Student: The target is an HTH LytTR-type domain-containing protein from Mycoplasmatota, possibly just one domain of it: MIEYLTNHREGTIIYQTDGFYISKYSLLYTIEHLCMEYLFTYSGYRKAVKHVFNFTHLVPIYLDEDLQFIAVKRVRDYDNIFINIKSIDHIEQQKDMLQITFTSGRKLYIKMSLYRYNKLIENLSIIRNTKVKHFH

The starting design is a 70-residue minibinder: MSEEERIKEVYKEIRRILKEYGNNPKGYRKVVEELSKQGFDDKEILFLMLQFSNVNVQDVKKVLKEVRNQ

In silico complex, binder last:
Amino acid sequence: MIEYLTNHREGTIIYQTDGFYISKYSLLYTIEHLCMEYLFTYSGYRKAVKHVFNFTHLVPIYLDEDLQFIAVKRVRDYDNIFINIKSIDHIEQQKDMLQITFTSGRKLYIKMSLYRYNKLIENLSIIRNTKVKHFH
Amino acid sequence: MSEEERIKEVYKEIRRILKEYGNNPKGYRKVVEELSKQGFDDKEILFLMLQFSNVNVQDVKKVLKEVRNQ
Repeated sequence: MIEYLTNHREGTIIYQTDGFYISKYSLLYTIEHLCMEYLFTYSGYRKAVKHVFNFTHLVPIYLDEDLQFIAVKRVRDYDNIFINIKSIDHIEQQKDMLQITFTSGRKLYIKMSLYRYNKLIENLSIIRNTKVKHFH
Repeated sequence: MSEEERIKEVYKEIRRILKEYGNNPKGYRKVVEELSKQGFDDKEILFLMLQFSNVNVQDVKKVLKEVRNQ
């Protein structure tokens, strides 16, 4: 299971439950290609989210029930991180940081308030519900 | 079939219709009519159609209003 994605000087680090690997493709290119595997474009997705929900900052990505990303910074920021929330075991607020513990036990520290994190989760839930509502 | 497989089939159908009828208001009307027949509501249709980068937002919104006002 993918846990999170980060930029690396030689591409992207893809952290998984049982290890990591380095892709030669940029973080943005990696996200775009993940979206294309689900038959939509990331740029089209952001456009759709903007016009349907008015979400334009840190837009969450719903791919499937096991792969749902939040972004910690802007898409083009080199220090951006995409986090698969389905791989999170728990989160702890530590001063001005969140400590994310994944089900694998791996830890990630991000500069984000718990309030902002919860807003991203709410936005993701709204997007998910609209995308999958018809199939119930 | 999983939800993800069913969603993928909808994306394929939208692409097929737009290829056949055009990436323009005529094609958009055909997509809206077809998805409405399948039970999709306006918000769902708008969200699914706009995920294609080459689809015109204002034209889709206009077509959706026109179809609903018939």

Where do they meet?

Tutor: Binder helix 1 lies along the target's Tyr38, Leu39, Phe40 and Phe135. Binder helix 3 meets the target's Tyr45, Ala48, Val52 and Lys131. All structures and outcomes here are computed, so experiments might disagree.

Student: How does V57I compare with the starting design?

Tutor: It probably underperforms badly. Binder Val57 rests against target Lys47 and His51, and the mutant has no reliable docking. Perhaps the extra carbon crowds that spot.

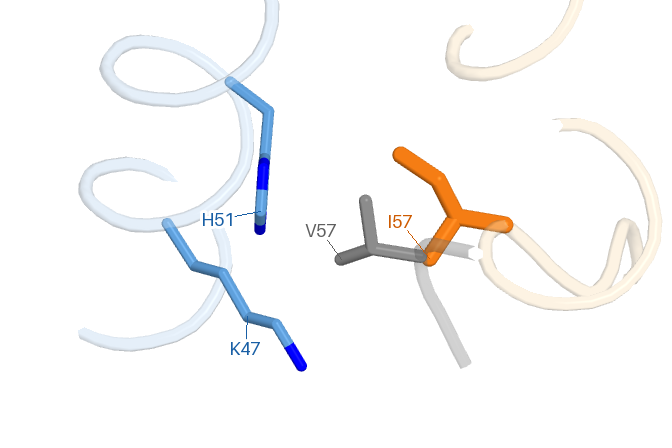
V57I beside target Lys47 and His51, with the old side chain gray, the new one orange and target residues blue. Throughout, dashed lines are the polar contacts of just the one model drawn; the text follows the consensus of the predictions, so the two can differ.

Student: Is E4L+R15E+F47M+V55E stronger, weaker or unchanged?

Tutor: Much weaker, by prediction, with no dependable placement. Binder Glu4 and Arg15 lose side chains that hydrogen-bond to target Tyr62 and the Leu39 backbone, and Phe47 loses its ring. No single mutation can be blamed.

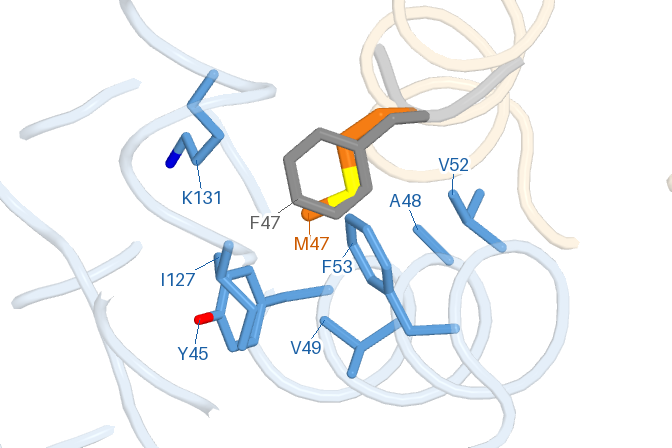
F47M among target Tyr45, Val52, Phe53 and Ile127.

Student: Does F47E alone do anything to binding?

Tutor: Yes, predicted binding collapses, leaving no credible complex. Binder Phe47 fills a hydrophobic pocket lined by target Ala48, Val49, Val52, Phe53 and Ile127, where burying a charge is presumably costly.

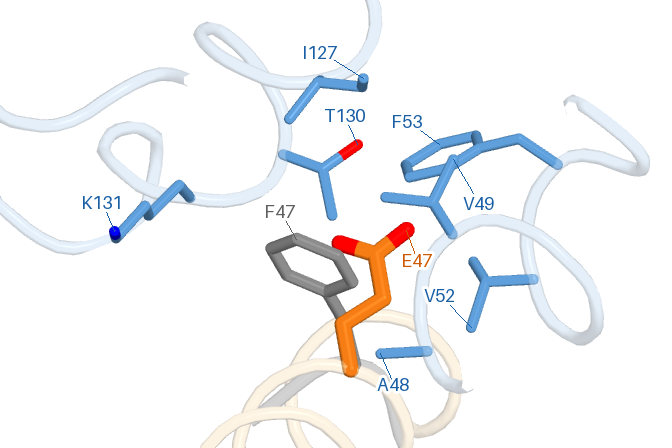
F47E laid onto the earlier pose, near target Val49, Phe53 and Ile127.

Student: How does K8M fare?

Tutor: It probably matches the incumbent, which stays. Binder Met8 still touches target Tyr38 and Leu39 but lacks lysine's hydrogen bond to the Glu37 backbone, so that bond seems dispensable.

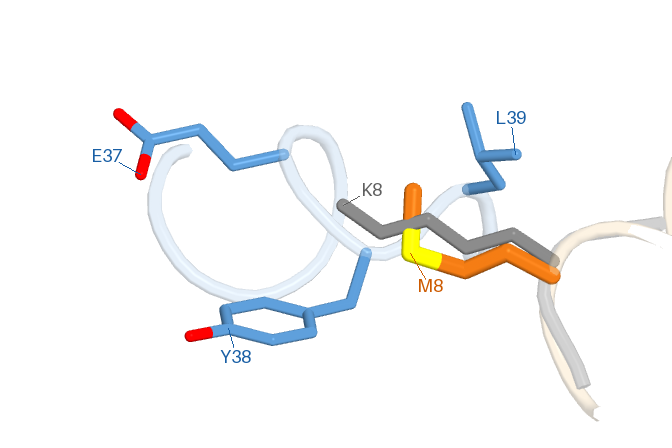
K8M beside target Glu37, Tyr38 and Leu39.

Student: Which bin for R6V: stronger, weaker or no change?

Tutor: Far weaker, as modelled. Binder Val6 still touches target Phe135 but cannot hydrogen-bond to its backbone as arginine does. Binder Arg15 and Glu44 also lose hydrogen bonds, suggesting a wider loosening.

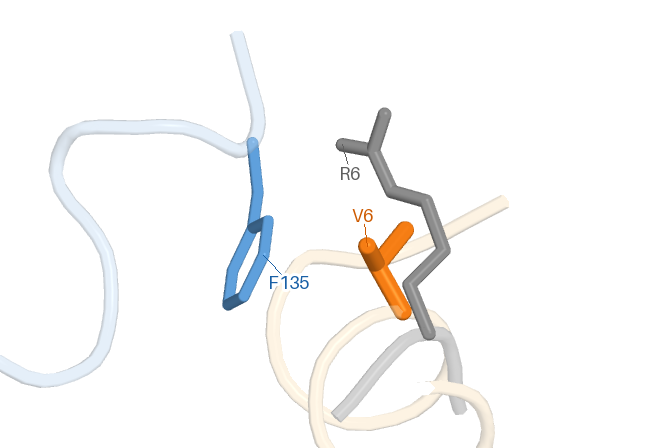
R6V beside target Phe135.

Student: Does E3L+E4V+Y11E+Q51M affect binding?

Tutor: Yes, it is expected to weaken it greatly, and its placement is uncertain. The binder's glutamate hydrogen bonds to target His136 and Tyr62 become impossible, a charge replaces Tyr11 against target Leu39 and Phe40, and Gln51 loses its amide near target Tyr45. Any of these could contribute.

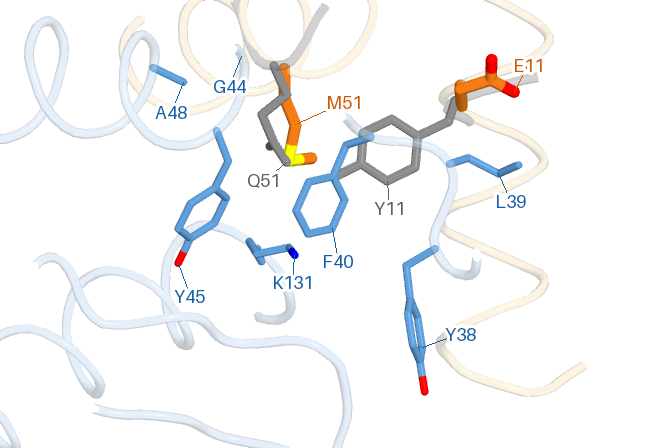
Q51M and Y11E near target Leu39, Phe40, Tyr45 and Lys131.

Student: How would you rate K8F+R15L+F47L+V57Q?

Tutor: Probably far below the incumbent, without a trustworthy docking. Binder Leu47 may underfill the pocket, but the hydrogen-bonding Lys8 and Arg15 also go, and Val57 turns polar, so the cause is unresolved.

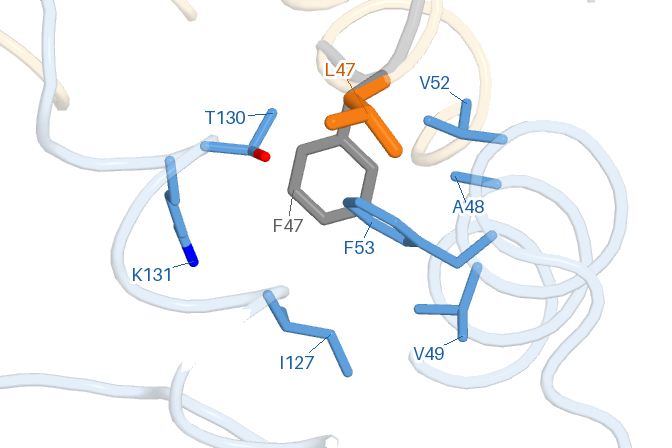
F47L laid onto the earlier pose, near target Val52, Phe53 and Ile127.

Student: Where do you sort E3K?

Tutor: A stronger predicted binder, and the new incumbent. Binder Glu3 touches target Val132 and hydrogen-bonds to His136, whereas Lys3 lies against Phe135 and His136 and bonds to the latter's backbone. That may secure the target's tail, although Lys3 nears the positive target Arg128 and binder Glu44 loses a hydrogen bond.

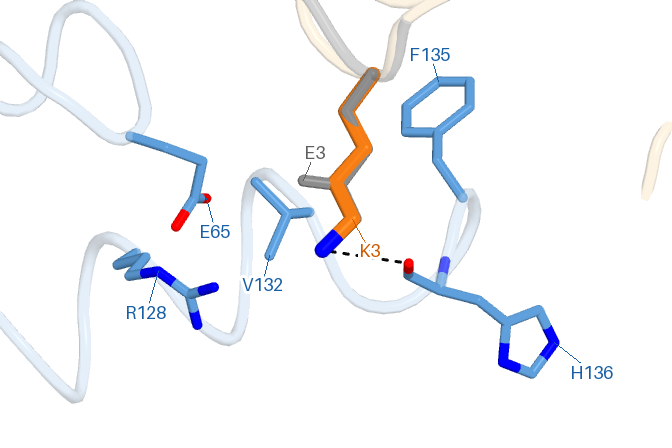
E3K near target Arg128, Val132, Phe135 and His136.

Student: With Lys3 carried forward, does Q51E matter?

Tutor: Yes, predicted binding drops sharply, with no convincing arrangement. Binder Gln51 sits against target Tyr45 and hydrogen-bonds to Lys131, while its backbone bonds to Thr41. Glutamate could plausibly pair with that lysine, so the contacts don't explain this.

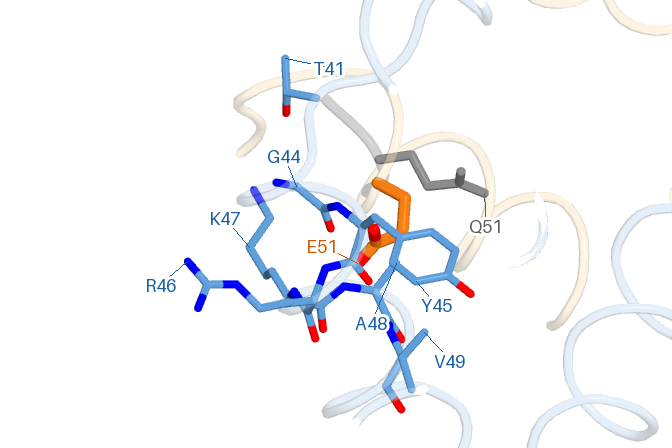
Q51E laid onto the earlier pose, near target Thr41, Gly44 and Tyr45.

Student: How does F47M compare on its own?

Tutor: It probably does far worse. Binder Met47 keeps target Ala48 and Val52 but loses Val49, Phe53, Ile127, Thr130 and Lys131. Being hydrophobic is apparently insufficient without the ring's breadth.

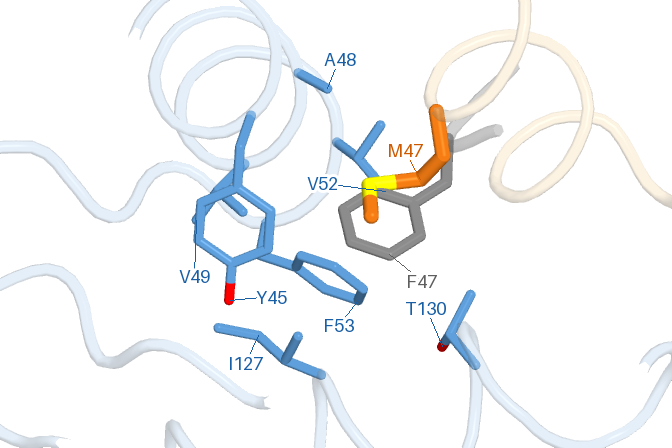
F47M among target Ala48, Val52, Phe53 and Ile127.

Student: Stronger, weaker or unchanged for E4L+R15M+F40A+N54A?

Tutor: Much weaker in the predictions. Binder Leu4 touches target Tyr38 and Asp64 but gives up hydrogen bonds to Tyr62 and Glu65. Binder Met15 leaves target Leu39, and Ala40 leaves His134 and Phe135, while position 54 only grazes target Lys47 either way. The losses may add up.

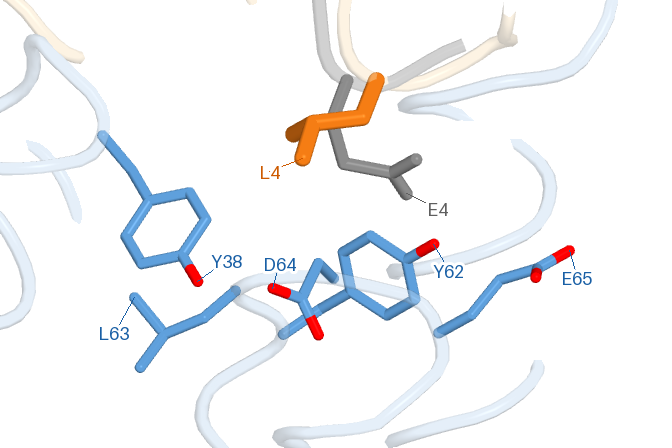
E4L near target Tyr38, Tyr62, Asp64 and Glu65.

Student: Does K3N+K43E+L46A+Q51K change anything?

Tutor: Yes, modelled binding is far weaker, and no placement is reliable. The binder's Lys3 shortens, both Lys43 and Leu46 change against target Val52, and Lys51 would bring a like charge toward target Lys131. Their effects cannot be separated.

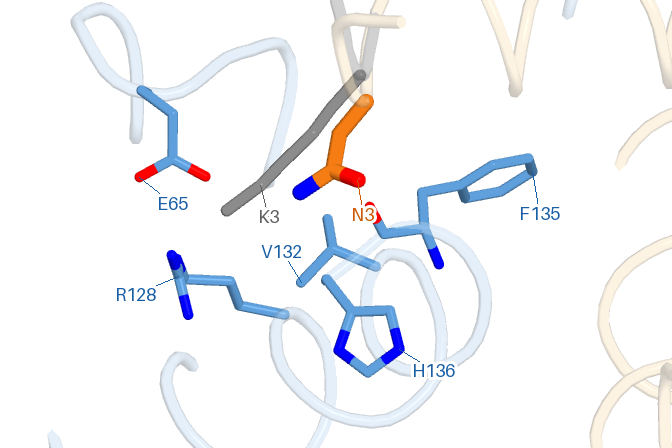
K3N laid onto the earlier pose, near target Arg128, Phe135 and His136.

Student: Evaluate R15V+F40W+K43L+L50V against the incumbent.

Tutor: It probably falls far short, with its docking in doubt. Binder Val15 cannot make arginine's hydrogen bond, Trp40 adds bulk by target His134, Leu43 removes a charge by target Val52, and Val50 offers less reach toward target Ala48. None is isolated.

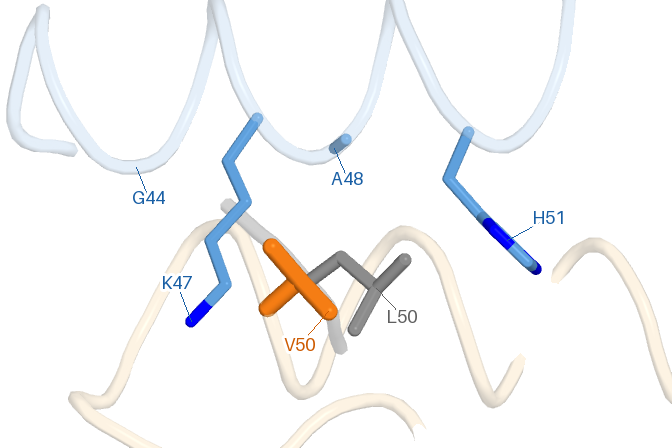
L50V near target Gly44, Lys47, Ala48 and His51.

Student: Which bin takes I7Y?

Tutor: Far weaker, by prediction. Binder Ile7 nestles against target Lys131 and Phe135. Tyrosine keeps Phe135 and hydrogen-bonds to the target's Tyr38 backbone, but loses Lys131, while binder Glu4 leaves target Tyr62 and Asp64. The large ring may displace helix 1.

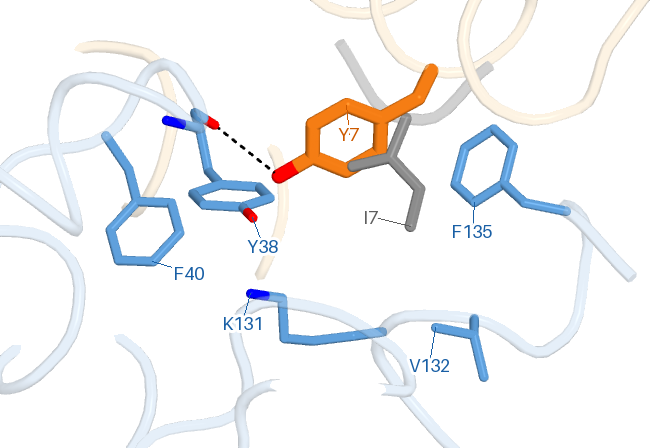
I7Y near target Tyr38, Lys131 and Phe135.

Student: Does L50I make a difference?

Tutor: Yes, a large predicted weakening. Binder Ile50 keeps target Lys47 and Ala48 and adds His51, but binder Tyr11 loses target Phe40 and Lys131. Branching next to the backbone may shift how the binder sits.

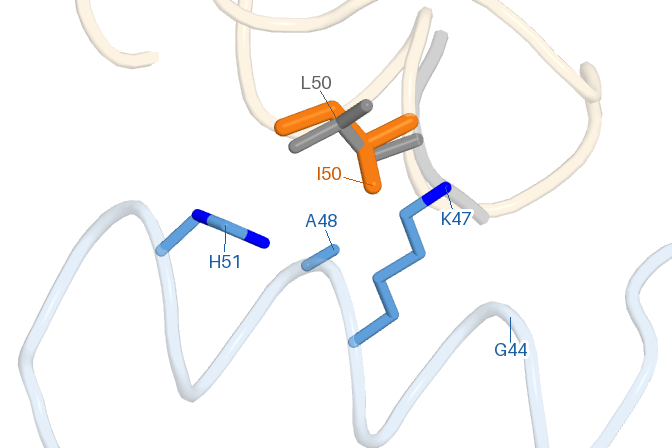
L50I beside target Lys47, Ala48 and His51.

Student: How does L46F measure up?

Tutor: It probably underperforms. Binder Phe46 keeps leucine's contact with target Val52 and adds His51, so the contacts leave the decline unexplained.

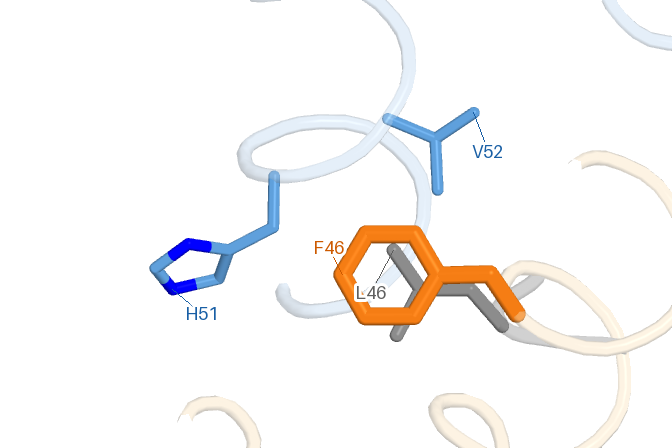
L46F beside target His51 and Val52.

Student: How do you classify E4M+Y11K+R15L+F40L?

Tutor: As a much weaker predicted binder. Binder Met4 touches only target Tyr38. Binder Lys11 hydrogen-bonds to the target's Leu39 backbone but loses Phe40 and Lys131. Binder Leu15 disengages, and Leu40 keeps target His134 without Phe135. The damage may be shared.

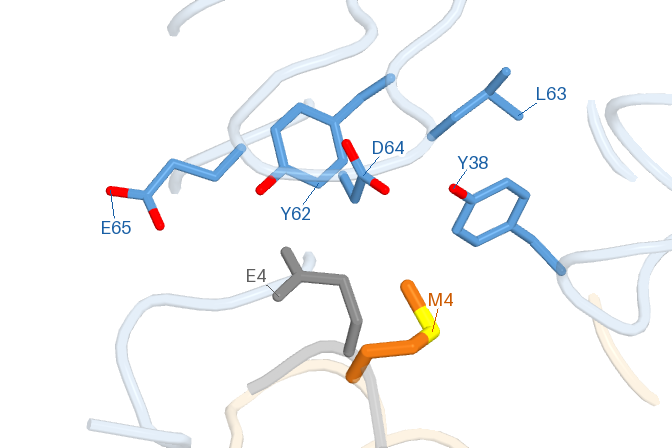
E4M near target Tyr38, Tyr62, Asp64 and Glu65.

Student: Does I7L+E33K+L48F+Q51E alter binding?

Tutor: Yes, it is predicted to strengthen it, and becomes the incumbent. Binder Leu7 keeps target Lys131 and Phe135, and position 33 stays out of contact. Binder Phe48 reaches target Lys131, which Leu48 does not. Binder Glu51 forms a salt bridge with that lysine, retains the backbone bonds to target Thr41, and touches target Phe40 and Tyr45. Since Q51E alone fares badly, its companions seem to accommodate it, but no one mutation earns the credit.

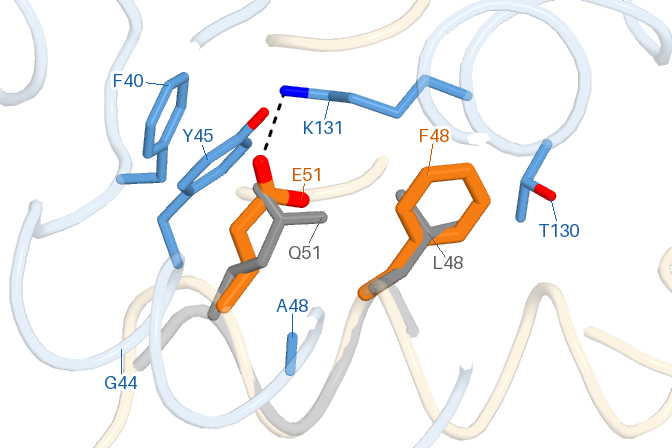
Q51E and L48F near target Phe40, Tyr45 and Lys131.

Student: Which design is best overall?

Tutor: That one, carrying E3K+I7L+E33K+L48F+Q51E. It is predicted to bind far better than the start, with a confidently modelled interface: MSKEERLKEVYKEIRRILKEYGNNPKGYRKVVKELSKQGFDDKEILFFMLEFSNVNVQDVKKVLKEVRNQ

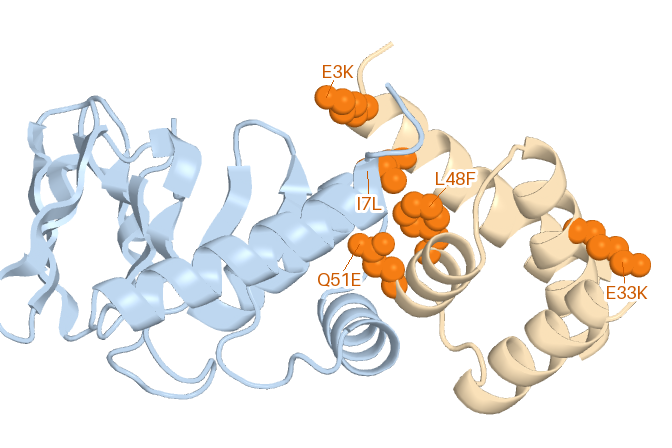
The final complex, target pale blue and binder pale orange, with side chains differing from the start as orange spheres.

Student: So what does this target want from a binder?

Tutor: The predictions favor phenylalanine at binder position 47, filling the pocket around target Val49, Val52 and Phe53. Around it they favor Leu46, Leu50 and Val57, where even conservative replacements do worse. On binder helix 1, they favor Lys3 and Arg6 toward the target's tail and a medium aliphatic side chain at position 7, while position 8 tolerates methionine.

Binder Glu4, Tyr11, Arg15 and Phe40 look worth keeping for their hydrogen bonds and aromatic packing, though they change only in groups. Binder Glu51 is favored beside target Lys131 only in company with Leu7, Lys33 and Phe48. Avoid glutamate or methionine at binder position 47, valine at 6 and tyrosine at 7, and don't assume that an added contact means tighter predicted binding.